# Designing a nanobody against a HicB family antitoxin

A phenylalanine on a beta strand sits at the centre of this site, with backbone carbonyls in a loop to one side and a glutamate further across the sheet. It belongs to a type II toxin-antitoxin system HicB family antitoxin from an Armatimonadota bacterium; the sequence may be just one domain.

Target: MTFTVVLVREEDGGYSVSVPALPGCFTQGDDLPEALRNSIEAIECHLESLHGHGDPIPSDVESCSVDVRHTREAVIYKVAVGAAQPKEVAVA

Starting nanobody: QVQLQESGGGLVQAGGSLRLSCAASGSTSKFKYMGWYRQAPGKQRELVAVIFSRMTQYADSVKGRFTISRDNAKNTVYLQMDSLRPEDTAVYYCNAAEGPGSTDGYWGQGTQVTVSS

Modelled complex:
């Protein structure tokens, strides 16, 4: 399954990450490859927690809004759960 | 020692509004993660709204009715709650963390919000 992740570039050059379909699932990394690896790990941990509590697994979002007024860069990826290599997608 | 002080809870009629505040003191750290959780009797604590590095998320049950904001100069996070329903009755907890999750953070003592019909 895949999930959309939103990465916002920080002033120090790192990235902060949110997962729109999974409220409360955030992570970060010092560069883009690290942030993407951490995103997969955070999603897997979040899904394991949902499963352990008997909670339903959400579907990915069809669209999301990103506020860019105070960020230098925002990047959107779709990441595959269970895959170590995220795929870049051509979306805004 | 970090302390989180919540205020603004109380009793309100359905359809009314409340504004919660939470000020963090005792730390020079900047909190990237600040947010609000709630716990109704007999239920698990649940996320209501959170800000992480200028990104916001809301529980589906409060979208369009609640607004989270923060004042970084005061280390304070706010929750504006409009169109309140009896189902919003709960103890609301403030949470603040340096990292991306609530598990490594600090929690307030909670403030009661009661919405009567």

All structures and effects on binding here are computed from a model's assessment of the interface, not measured. Numbering runs sequentially along each chain, not by an antibody scheme.

Initially, binder residues Y33, V50, F52, Q57 and P100 surround that phenylalanine, target F26, while binder K32, S53 and R54 engage target E10. Each mutant is made from, and compared with, the best so far, called the working design.

## Y33R

Binder Y33, in CDR1, rests against target F26. What happens if arginine replaces the ring?

Prediction: Affinity increases, and Y33R enters the working design. R33 still touches F26 and adds a hydrogen bond to the target's G24 backbone, the likely source of the gain.

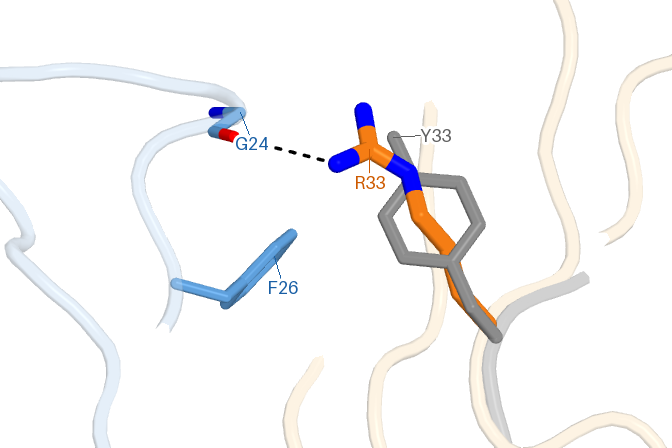
Y33R beside target G24 and F26, with the old side chain gray, the new one orange and target residues blue. Here and below, any dashes link polar atoms that lie close in one sampled model; only those that persist from model to model count as bonds in the text.

## F52L

Binder F52, in CDR2, packs against target S16 and F26. Can leucine do the same job?

Prediction: The mutant binds far more weakly. The model cannot place it reliably, suggesting that hydrophobicity alone does not replace a broad, flat ring.

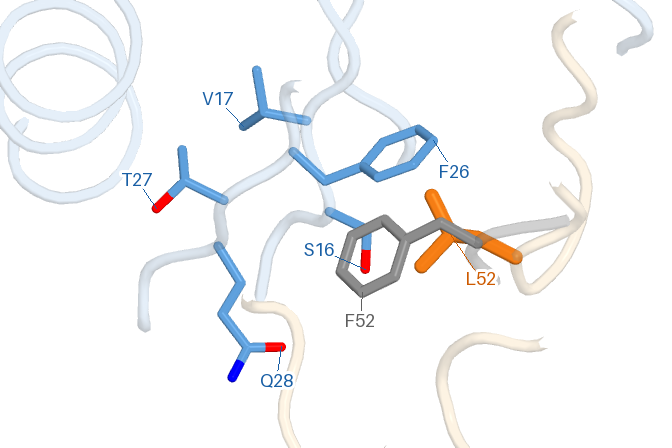
F52L overlaid on the earlier pose, near target S16, F26 and Q28.

## F52S

How does small, polar serine fare in place of the same ring?

Prediction: Binding is severely impaired, again without a dependable pose. Serine probably leaves the surface around target F26 uncovered.

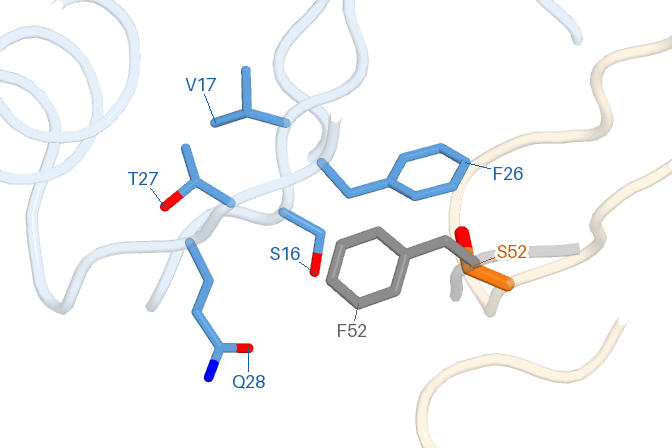
F52S overlaid on the earlier pose, near target S16, F26 and Q28.

## Q57V

Binder Q57, in CDR2, hydrogen-bonds to the backbone of target V19 and G24 and touches P23 and F26. Does valine suit this spot?

Prediction: Affinity drops sharply, and the pose becomes uncertain. Valine's side chain cannot hydrogen-bond, which may leave those backbone groups unsatisfied.

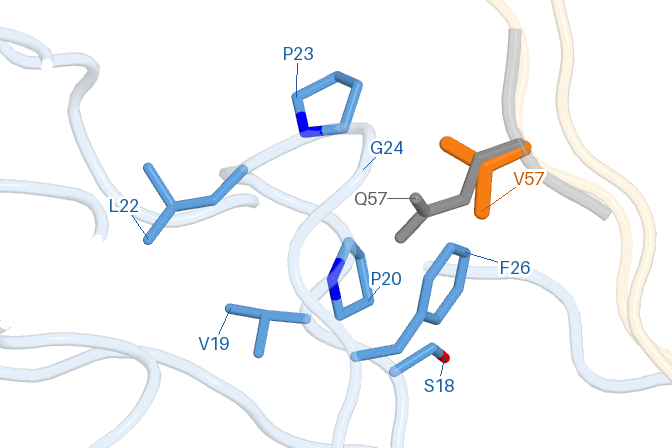
Q57V overlaid on the earlier pose, near target V19, P23, G24 and F26.

## P100I

Binder P100, in CDR3, lies against target F26 and T27. What does isoleucine do here?

Prediction: It greatly weakens binding, leaving no convincing pose. Proline restricts the backbone and may hold the loop in a shape that fits the strand.

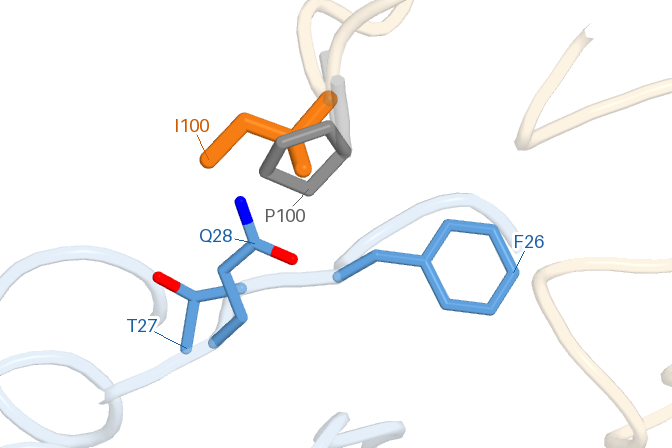
P100I beside target F26, T27 and Q28.

## P100L

Leucine branches further from the backbone than isoleucine. How does it perform in place of P100?

Prediction: This mutant also binds much more weakly and cannot be placed with confidence. Proline's compact, rigid ring seems to matter more than added hydrophobic surface.

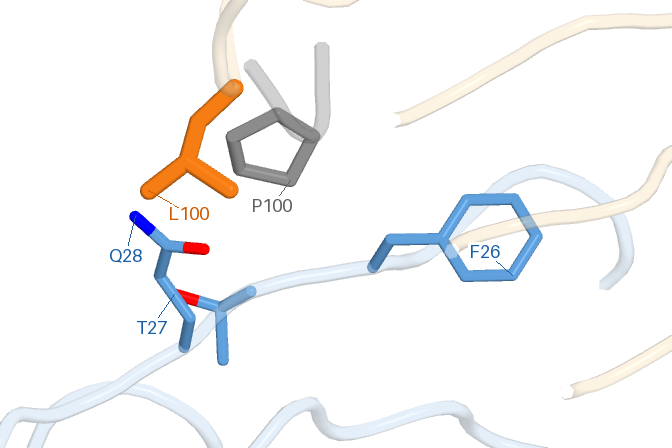
P100L beside target F26, T27 and Q28.

## Q57S

Binder Q57 reaches the backbone of target V19 and G24. What follows from shortening it to serine?

Prediction: Binding improves, and Q57S is carried forward. S57 keeps the G24 hydrogen bond and the F26 contact. Binder F52 gains target Q28 and binder M55 gains F26, although R33 leaves F26. A smaller polar residue may let CDR2 settle closer.

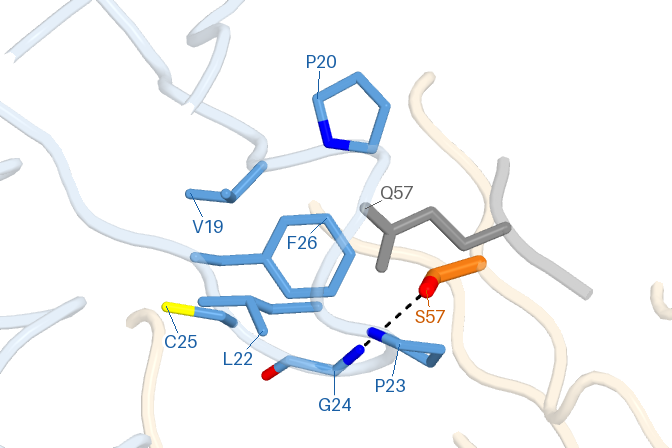
Q57S beside target V19, P23, G24 and F26.

## K32P

Binder K32, in CDR1, forms a salt bridge with target E10 and hydrogen bonds to S16 and Q28. What is the effect of proline?

Prediction: Affinity decreases. P32 makes no lasting contact, and binder F52 and M55 lose their contacts with target T27 and F26, respectively. Removing lysine's polar network is a plausible cause.

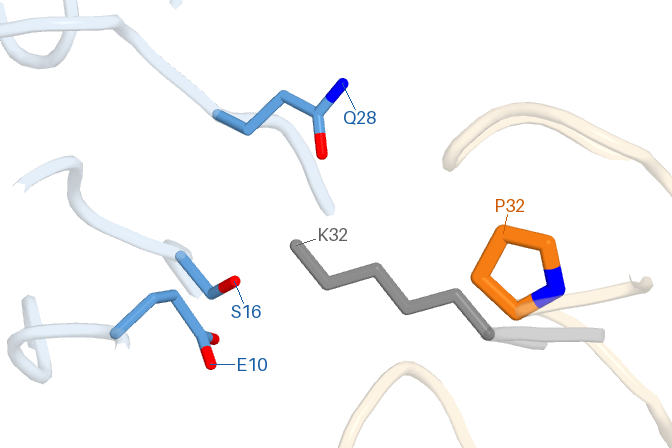
K32P beside target E10, S16 and Q28.

## V50M + F52I + S57I

Binder V50, F52 and S57 all touch target F26, and S57 also bonds to G24. How does this set of nonpolar replacements fare?

Prediction: Binding is far weaker, with no reliable pose. No single substitution can be blamed, though losing the ring at 52 and the polar group at 57 echoes earlier mutants.

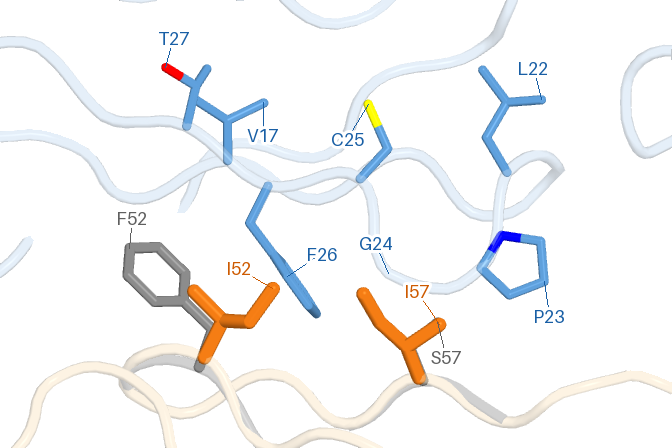
F52I and S57I overlaid on the earlier pose, near target G24, F26 and T27.

## S53K + A59M + P100F

Binder S53 hydrogen-bonds to target E10, A59 grazes P23, and P100 lies along F26, T27 and Q28. What if all three grow?

Prediction: Affinity falls steeply. K53 takes over the bonds to target S16 and Q28 from binder K32, M59 makes no stable contact, and F100 touches F26 and T27. Losing the proline may contribute, but the effects cannot be separated.

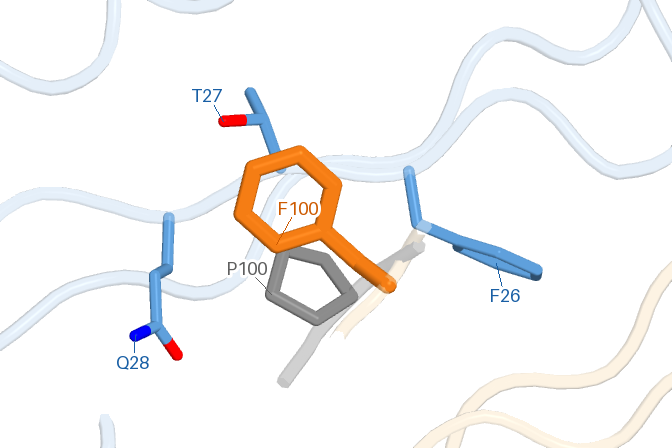
P100F beside target F26, T27 and Q28.

## S57M

Binder S57 bonds to the target's G24 backbone and touches F26. How does flexible methionine compare?

Prediction: It strongly impairs binding. M57 contacts target P20, P23 and F26 but loses the hydrogen bond, and binder R54 gains one to the target's H70 backbone. As with valine, nonpolar packing apparently cannot replace the G24 bond.

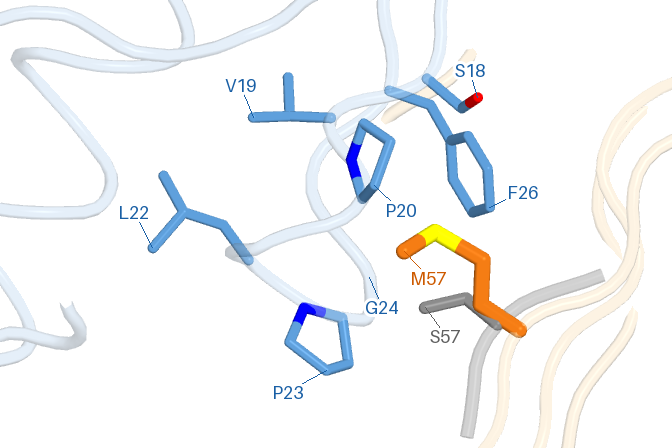
S57M beside target P20, P23, G24 and F26.

## V50L

Binder V50, in CDR2, sits against target F26. What does one more carbon do?

Prediction: The mutant binds far more weakly. L50 touches target G24 as well as F26, and binder R54 again bonds to the H70 backbone. The contacts show no clear cause; crowding is possible.

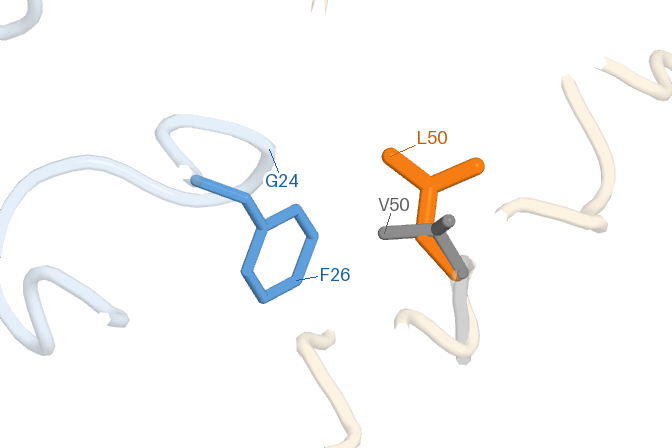
V50L beside target G24 and F26.

## R54T

In the working design, binder R54 of CDR2 simply leans on target H70. What changes with threonine?

Prediction: Binding strengthens, and R54T is kept. T54 also touches H70, so contacts do not explain the gain. A shorter side chain may cost less to immobilize.

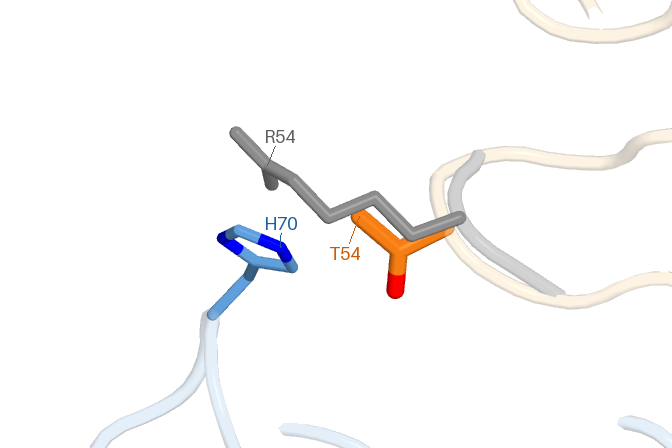
R54T beside target H70.

## K32Y

Binder K32 still links target E10, S16 and Q28. Can tyrosine's hydroxyl stand in for its amine?

Prediction: Affinity decreases greatly, and no clear pose emerges. The bulky, uncharged ring probably suits this polar patch poorly.

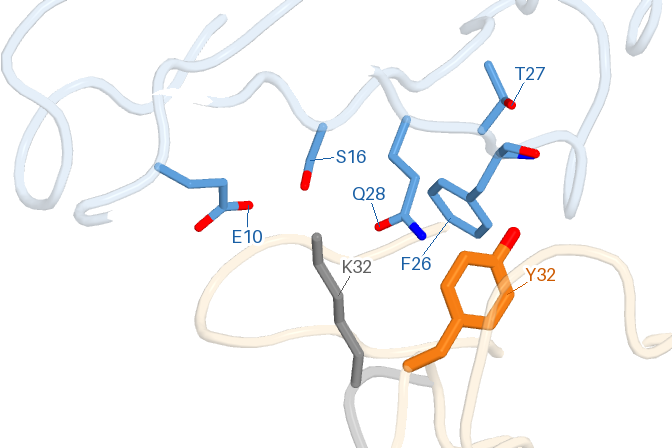
K32Y overlaid on the earlier pose, near target E10, S16 and Q28.

## V50S + S57Y + Y58F

Binder V50 and S57 flank target F26, S57 bonds to G24, and Y58 only brushes P23. What comes of changing them together?

Prediction: Binding is badly impaired and the placement is uncertain. Less packing at 50 or more bulk at 57 could be responsible, but neither is isolated.

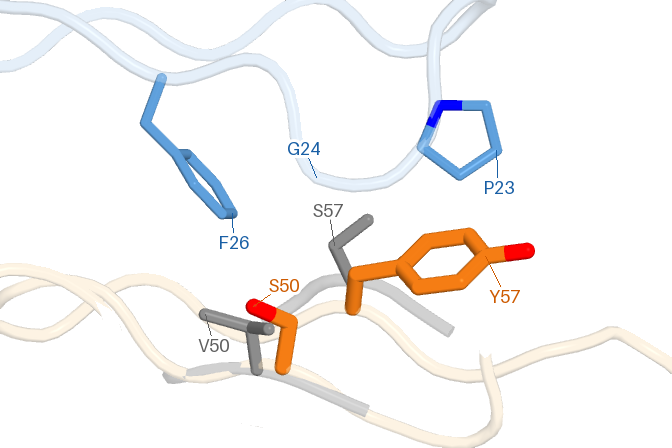
S57Y and V50S beside target P23, G24 and F26.

## S53T

Binder S53, in CDR2, hydrogen-bonds to target E10. What does threonine's extra methyl group do?

Prediction: It weakens binding substantially. The pose shifts: T53 meets E10 through packing and a backbone hydrogen bond, while binder K32 trades its usual partners for target D30. Branching next to the backbone may be awkward here.

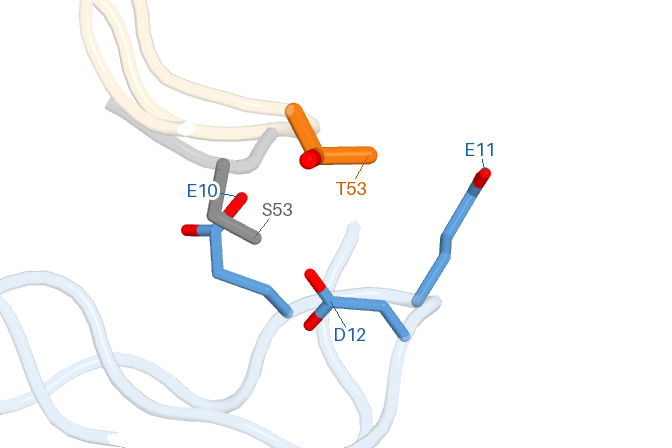
S53T near target E10, E11 and D12, with the old binder overlaid on the new pose.

## K32H

Can histidine take on binder K32's bonds to target E10, S16 and Q28?

Prediction: Affinity is much lower, with no trustworthy pose. Shorter and mostly neutral, histidine likely cannot reproduce lysine's reach and charge.

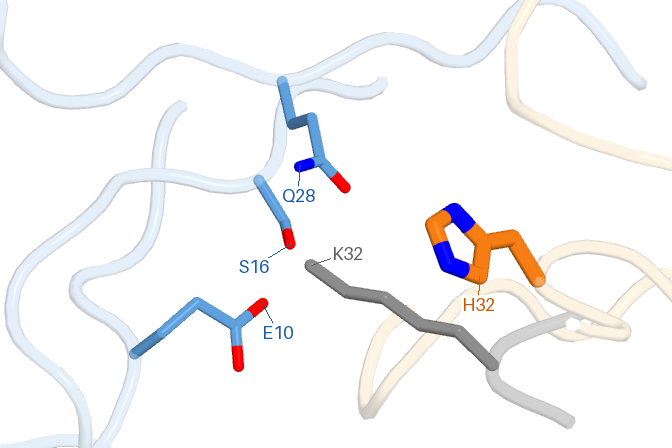
K32H beside target E10, S16 and Q28.

## S53R + M55L + D104G

Binder S53 bonds to target E10, M55 covers V8, S16, V17, S18 and F26, and D104 in CDR3 has no lasting contact. What is their combined effect once replaced?

Prediction: The mutant binds more tightly and becomes the working design. R53 lies against E10 and forms a salt bridge with target D12, L55 covers the same patch, and G104 stays clear of the target. Binder T54 now bonds to E10, while K32 loses its polar network. CDR2 seems to take over the acidic patch, though no single substitution can be credited.

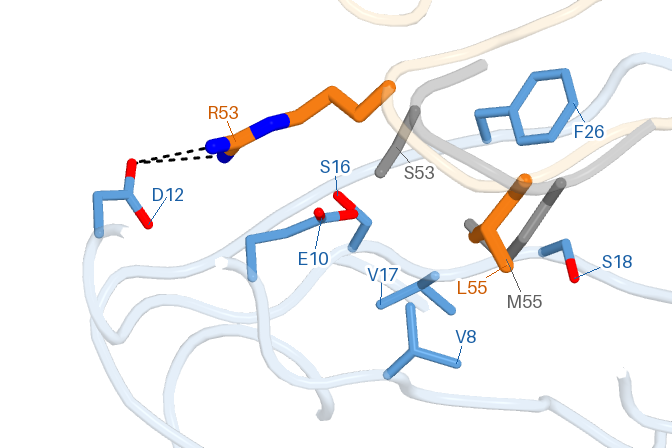
M55L and S53R beside target V8, E10, D12, S16, S18 and F26.

## L55F

Binder L55 covers target V8, S16, V17, S18 and F26. What difference does an aromatic ring make?

Prediction: Affinity is essentially unchanged, so L55 stays. F55 also reaches target V6, and binder R53 gains a salt bridge with E10, but T54 loses its E10 contacts. Gains and losses may cancel.

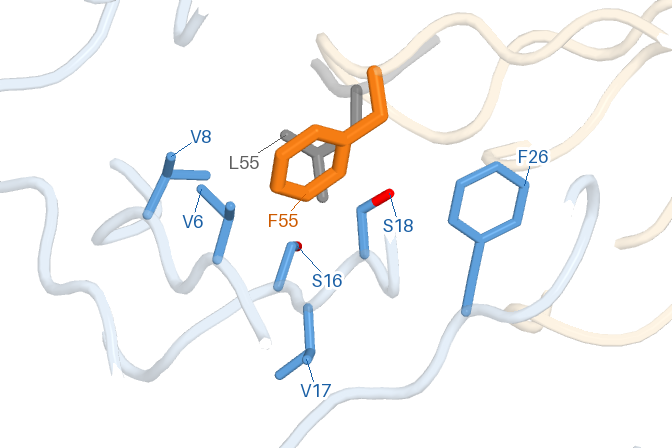
L55F beside target V6, V8, S16, S18 and F26.

## The resulting design

The overall best carries Y33R + S53R + R54T + M55L + Q57S + D104G. It has a confidently modelled interface and is predicted to bind far more tightly than the starting nanobody.

Final sequence: QVQLQESGGGLVQAGGSLRLSCAASGSTSKFKRMGWYRQAPGKQRELVAVIFRTLTSYADSVKGRFTISRDNAKNTVYLQMDSLRPEDTAVYYCNAAEGPGSTGGYWGQGTQVTVSS

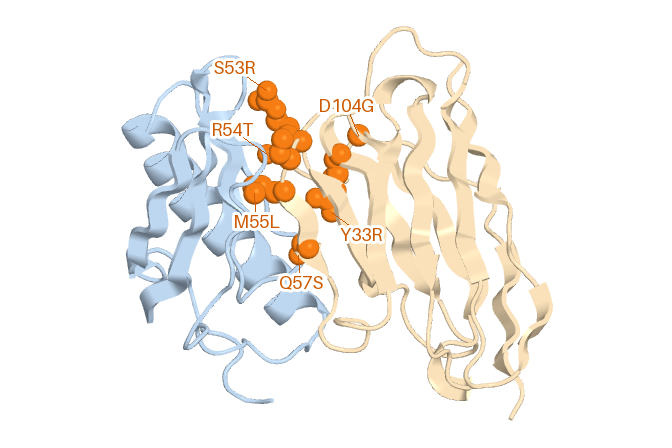
The final complex, with the target pale blue, the binder pale orange and side chains that differ from the start as orange spheres.

## What this target wants

The predictions favor a closely fitted surround for target F26: valine at binder position 50, a phenylalanine ring at 52 and proline at 100. Even similar hydrophobic replacements are best avoided there. Position 55 appears more forgiving, accommodating methionine, leucine or phenylalanine over target V8 and S16 to S18.

At the target's G24 backbone, the predictions favor hydrogen-bond donors: arginine at binder position 33 and small, polar serine at 57, where nonpolar side chains fare poorly.

Near target E10 and D12, they favor a positive charge with reach, supplied first by binder K32 and finally by R53, with threonine at 54 beside target H70. Rings at 32 and threonine at 53 are predicted to weaken binding, at least in the designs where K32 engages E10.